# Shaping a minibinder against the glucose-specific enzyme IIA

The target is the glucose-specific phosphotransferase enzyme IIA component from Bacillota, which relays a phosphoryl group during sugar uptake. The site is a stretch of strands bordered by loops and short helices, with a hydrophobic patch and several acidic side chains. All structures and binding effects here are computed estimates that would need checking in the lab.

Target sequence: MFSLFKKEKFKIVSPLDGQLILLKDVPDSVFSQKLMGDGFAIIPQSQVVVSPISGVAESVFPTGHAVGIKTKDGIECIVHIGLDTVELNGEGFTSLISQGDYVKAGEPIVQFDSQFIKDKGYNLTTMVVFPSGYEKDFNLGEREVKKGEVLF

Starting binder, 90 residues: MTREEVEALKARKYRVARRLAEERGLPGLEVFQAYQPGPGPRVNVFLALRPQAEDVEEMREEVERAKELLRAFREELEGVRVKGFLFPAN

At the outset, binder F32 and F46 sit against target F61, and the binder's helix 2 covers target L35. The binder's C-terminal loop, or tail, runs from target E58 across I78 to D28. Each round swaps binder residues in the working design, meaning the best one so far, and is judged against it.

## The tail and the contacts around it

Round 1. Given Y14E+K83S, the variant is expected to surpass the starting design in binding the target. Binder position 14, in helix 1, makes no lasting contact either way. In the tail, K83 gives up its salt bridge to target E58, and the serine hydrogen-bonds to target S59 instead. Binder F85 moves off S59 and gains target G68, I69 and E76, while binder M59 loses target S29. The shorter side chain may let the tail settle closer, though the two swaps can't be separated. Both carry forward.

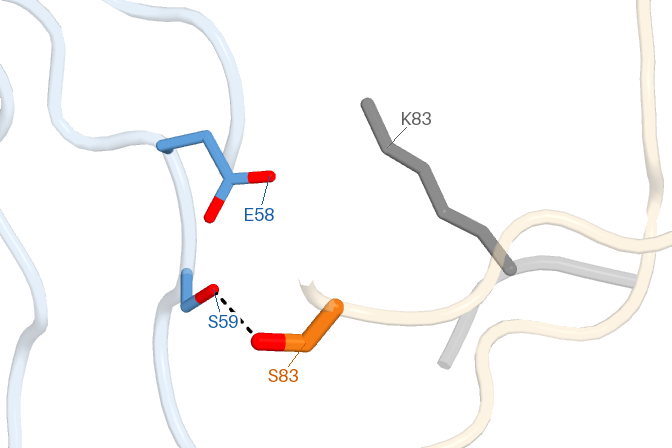
K83S beside target E58 and S59, with the old binder laid onto the new pose; the old side chain is gray, the new one orange and target residues blue. Here and below, any dashes link polar atoms that lie close in one sampled model; the description keeps to bonds found in a majority of the models.

Round 2. The V63R variant is predicted to bind the target less avidly than the working design. In helix 2, valine only grazes target L35 and M36, whereas arginine leans on both and hydrogen-bonds to the L35 backbone. However, binder R50 loses its salt bridges to target D84 and E87, and binder N90 eases off target D28. Those losses may outweigh the local gain.

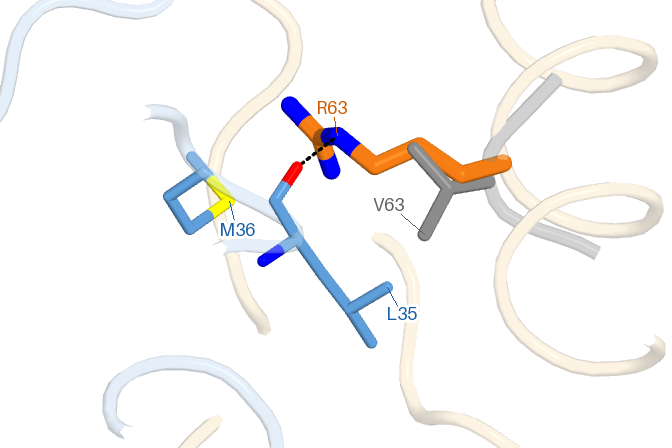
V63R with target L35 and M36.

Round 3. Relative to the working design, F32W makes the binder an equivalent one by prediction. Both rings, on strand 1, rest against target F61 and V86, and tryptophan also reaches target T63. There seems to be room for a larger aromatic but no clear reward, so F32 stays.

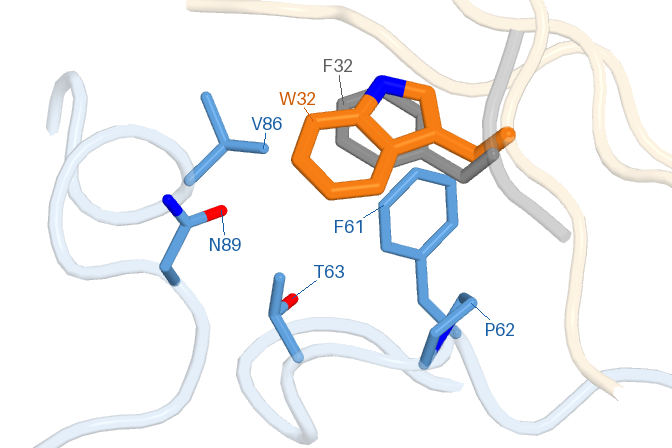
F32W among target F61, P62, T63, V86 and N89.

Round 4. Given L86V, the variant is expected to fall short of the working design in binding. The tail's leucine nestles against target M36, while the shorter valine just brushes M36 and I78. Binder F85 picks up target P131, but N90 loses contact with target D28 and its backbone hydrogen bond to D84, and binder R50 lets go of target E87. Leucine's shape probably helps seat the tail.

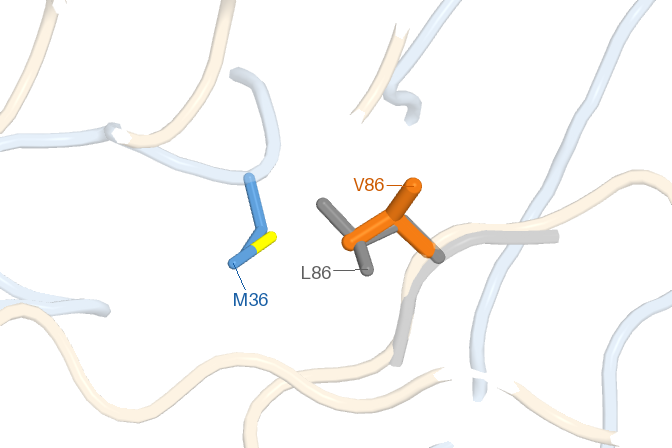
L86V next to target M36.

Round 5. The V56L+F85H variant is predicted to bind less avidly than the working design. Binder position 56, in helix 2, touches target Q33 before and after. In the tail, F85 spreads over target E58, G68, I69, E76 and I78, but histidine keeps only E58 and adds a hydrogen bond to target S59. Binder Q36 and N44 gain contacts with target Q99. Losing the phenyl ring's broad coverage is a plausible cost, although V56L may contribute.

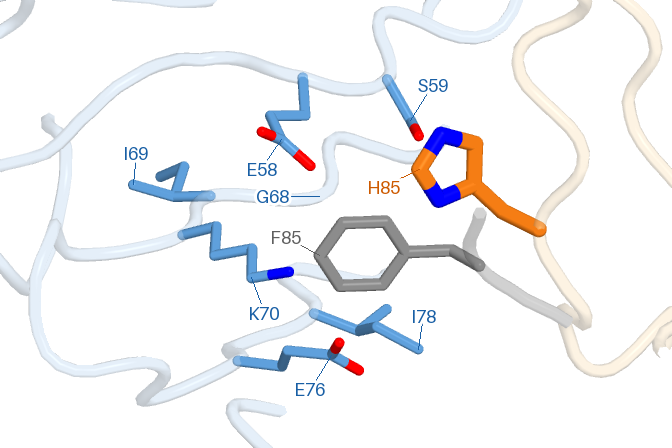
F85H with target E58, S59, G68, I69, K70, E76 and I78.

Round 6. Relative to the working design, P51E+L86F is predicted to make a far poorer binder. The variant has no reliable modelled pose, so only the old contacts are known: binder P51 lies against target V30, and L86 against target M36. A loop might suffer from trading rigid proline for a charge, or phenylalanine might be too bulky for the tail.

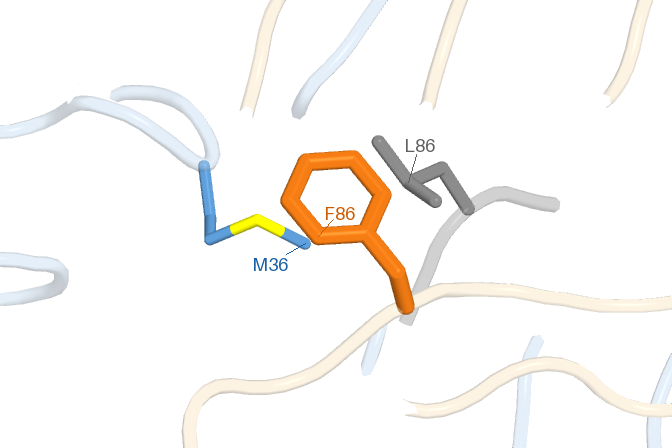
L86F beside target M36.

## Helix 1 and the loop facing target Q99

Round 7. Given K13E, the variant is expected to surpass the working design in binding the target. Neither lysine nor glutamate at this helix 1 position holds any target contact. Elsewhere, the backbone of binder V43 gains a hydrogen bond to target Q99 as binder N44 loses one, and binder F87 leaves target V67. The charge reversal may act through the binder's own fold, but the contacts offer no clear explanation. K13E joins the working design.

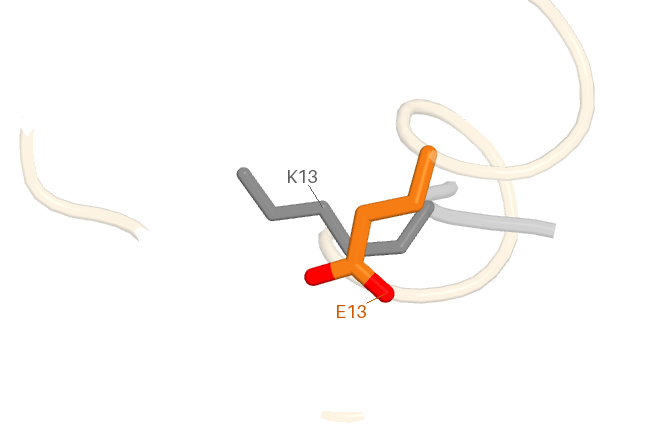
K13E, with no target residue near enough to draw.

Round 8. The R42K variant is predicted to bind about as well as the working design. Both loop side chains are long and positive, and both merely skim target Q99, so little changes. R42 stays.

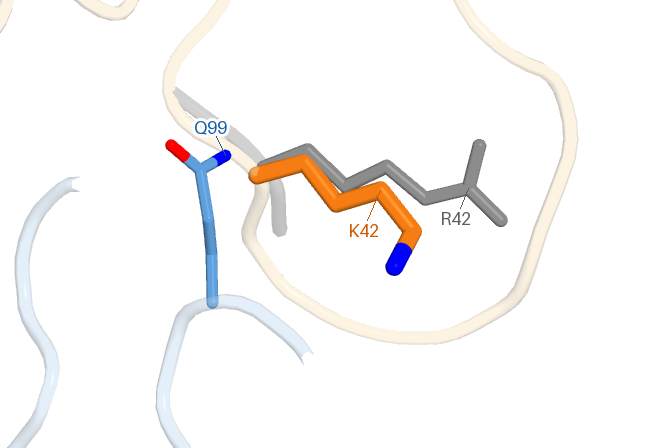
R42K near target Q99.

Round 9. Relative to the working design, V43S+S83A makes the binder a much poorer one by prediction. Binder position 43 loses its backbone hydrogen bond to target Q99. Alanine at binder position 83 has no hydroxyl to offer target S59, and the neighbouring G84 loses its backbone hydrogen bond to target E58. These polar links probably align the binder along the edge of the site, but either swap could be responsible for the drop.

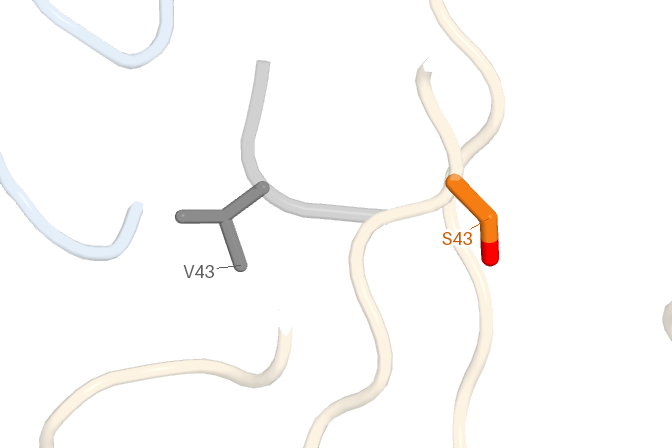
V43S, with the old binder laid onto the new pose and no target residue within drawing range.

## Around target F61 and P62, and the nearby loops

Round 10. Given A48I+P88F, the variant is expected to fall far short of the working design in binding. Beforehand, A48 on binder strand 2 lightly touches target F61, and the tail's P88 fits against target F31, M36 and H80. No trustworthy pose emerges afterwards. Both swaps add bulk, so crowding is a reasonable guess, as is losing proline's restraint on the tail.

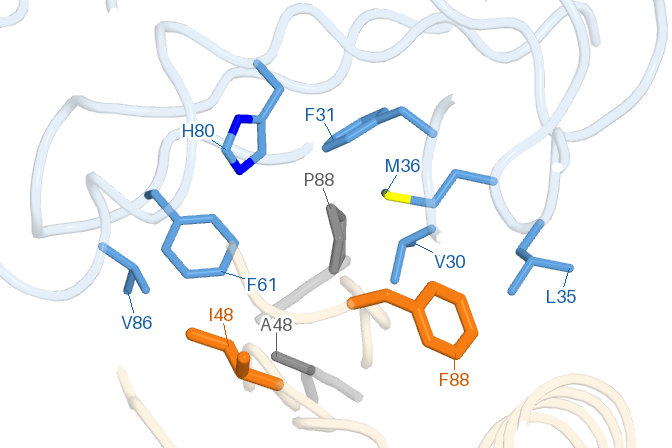
P88F and A48I amid target V30, F31, L35, M36, F61, H80 and V86.

Round 11. The A34M+E54D variant is predicted to bind about as avidly as the working design. Methionine meets target P62 just as alanine does, and its extra length finds no new partner. Binder position 54, also in a loop, stays clear of the target with either acid. Neither swap is kept.

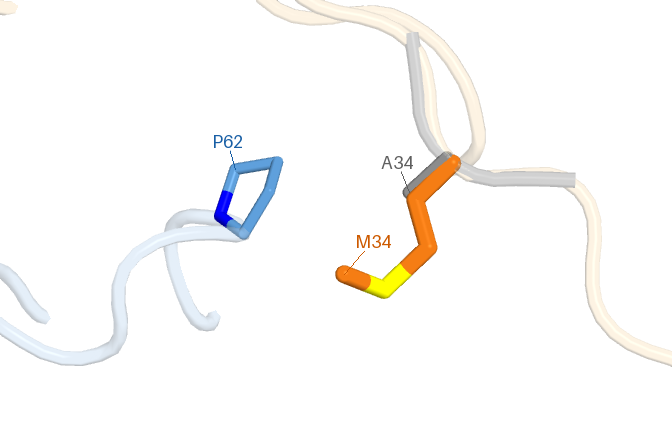
A34M against target P62.

Round 12. Relative to the working design, R42Q is predicted to make an equivalent binder. Glutamine has the same glancing contact with target Q99 as arginine. Together with R42K, this suggests that the positive charge matters little here, and R42 remains.

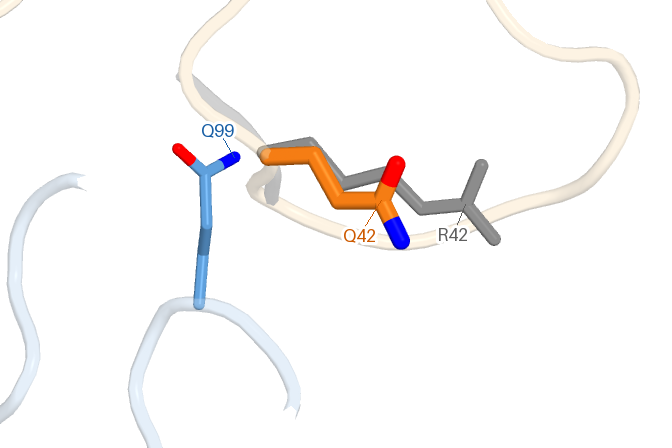
R42Q near target Q99.

Round 13. Given A34T+L69M, the variant is expected to equal the working design in binding. Threonine keeps alanine's contact with target P62, and binder position 69, in helix 2, has no regular target partner before or after. Binder A48 closes on target F61 and F87 regains target V67, with no evident benefit. The working design is unchanged.

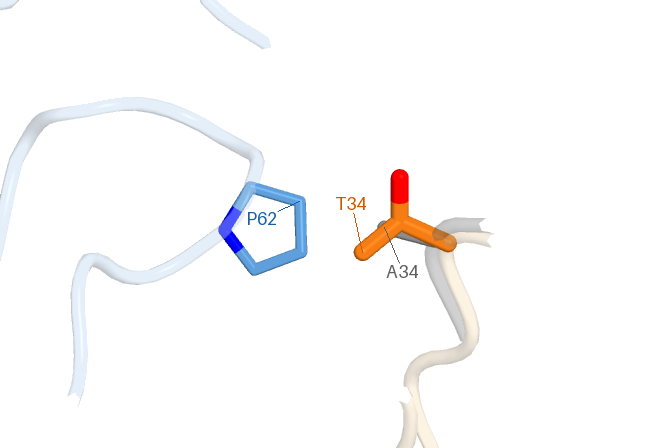
A34T against target P62.

## Helix 2, strand 1 and the surrounding loops

Round 14. The M59F variant is predicted to bind less avidly than the working design. Both helix 2 side chains lie against target L35, but with phenylalanine, binder R50 loses its salt bridge to target D84 and binder N90 slips off target V30. A rigid ring may adapt less well than flexible methionine, nudging other contacts out of place.

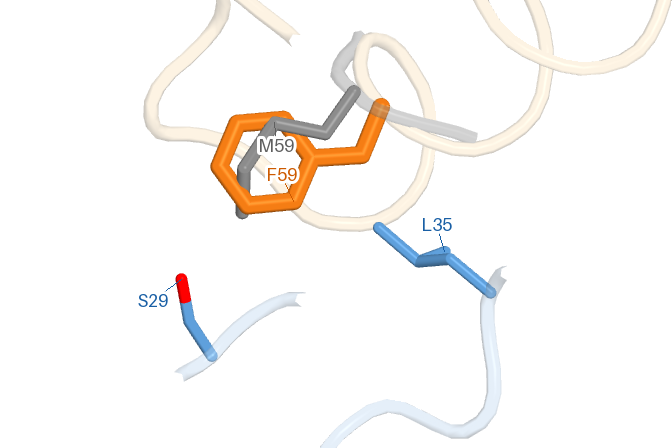
M59F with target S29 and L35.

Round 15. Relative to the working design, V56P+G84L is predicted to make a far poorer binder. Proline still touches target Q33, but leucine loses the backbone hydrogen bond from binder G84 to target E58, and the pose shifts. Binder F85 slides from target E58 and G68 toward S59, F61 and A66, and binder V43 releases target Q99. The tail may need glycine's small size and flexibility, though proline could also distort helix 2.

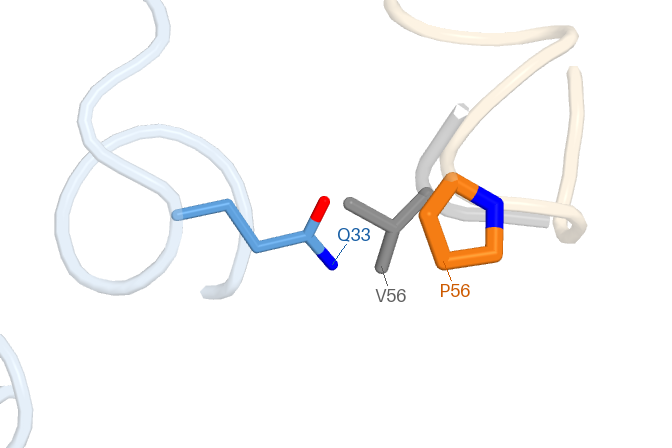
V56P beside target Q33.

Round 16. Given F32H+M59Y, the variant is expected to fall short of the working design in binding. The smaller, more polar histidine keeps target F61 but loses V86, while tyrosine retains methionine's contact with target L35. Binder A48, F85 and N90 gain target F61, K70 and D84, respectively, yet binder R50 again loses its salt bridge to D84. That echo of M59F suggests a ring suits binder position 59 poorly, and leaves the share of F32H unknown.

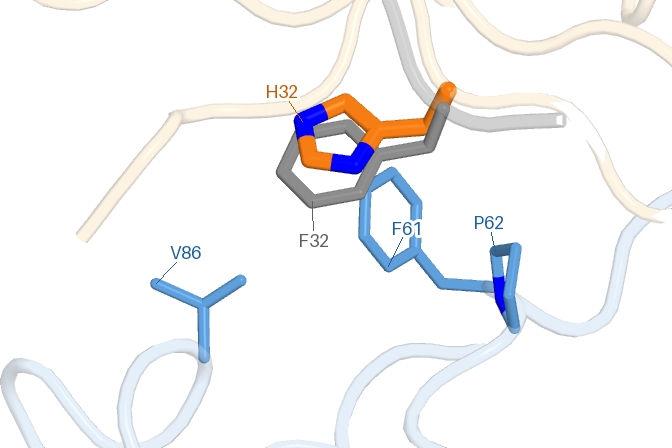
F32H with target F61, P62 and V86.

Round 17. The P27D+P39D variant is predicted to bind about as well as the working design. Both loop positions stay off the target as proline or aspartate, and binder F85 merely adds target K70. Extra negative charge is apparently no general route to improvement, and the prolines stay.

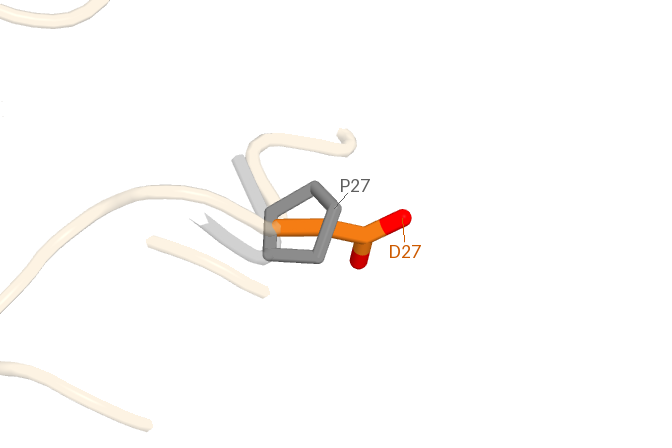
P27D, with no target residue close enough to show.

Round 18. Relative to the working design, Q33M makes the binder a much poorer one by prediction. This strand 1 position has no persistent target contact with either side chain. The hydrogen bond to target Q99 reverts from binder V43 to N44, and binder F87 regains target V67. Glutamine may support the binder's own structure, but these small shifts don't account for so large a drop.

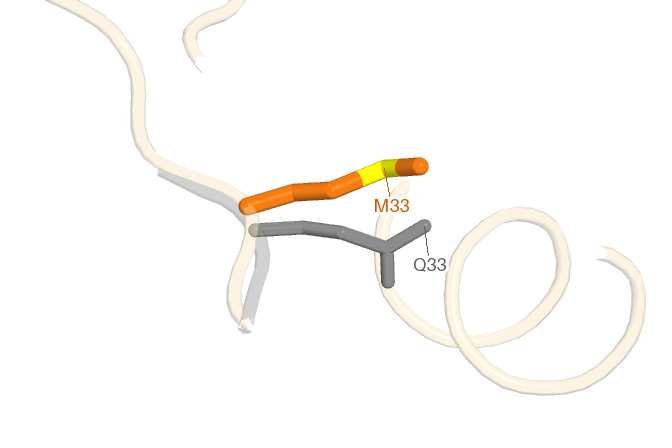
Q33M, with no target residue in drawing range.

## What this target wants from a binder

The best design overall is the one from round 7, carrying K13E+Y14E+K83S. It is predicted to bind far better than the starting design, with a confidently modelled interface.

Final sequence: MTREEVEALKAREERVARRLAEERGLPGLEVFQAYQPGPGPRVNVFLALRPQAEDVEEMREEVERAKELLRAFREELEGVRVSGFLFPAN

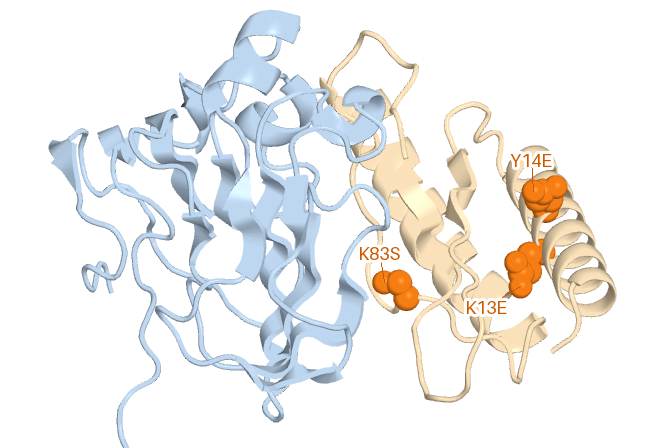
The final complex, with the target pale blue, the binder pale orange and side chains that differ from the start as orange spheres.

The predictions favor a closely fitted tail. Binder S83 offers a small hydroxyl to target S59, and G84 brings the backbone to target E58. The hydrophobic rings of binder F85 and F87 cover the strands around target I78, L86 meets target M36, compact P88 sits against target F31, M36 and H80, and polar N90 hydrogen-bonds to target D28 and H80.

Around target F61, the predictions favor aromatics: binder F46, which was never varied, and phenylalanine or tryptophan at position 32. Target L35 appears to suit the nonaromatic, hydrophobic M59 and V63 of the binder. Binder R50 supplies a positive charge to target D84, a link lost in several variants predicted to be weaker. Binder positions 34 and 42 tolerate the alternatives tried.

Away from the interface, the predictions favor glutamate at binder position 13 and glutamine at 33. They argue against a ring at binder position 59, arginine at 63 and valine at 86. Added bulk at 84, 86 or 88 also looks risky, though it was only tried alongside other swaps.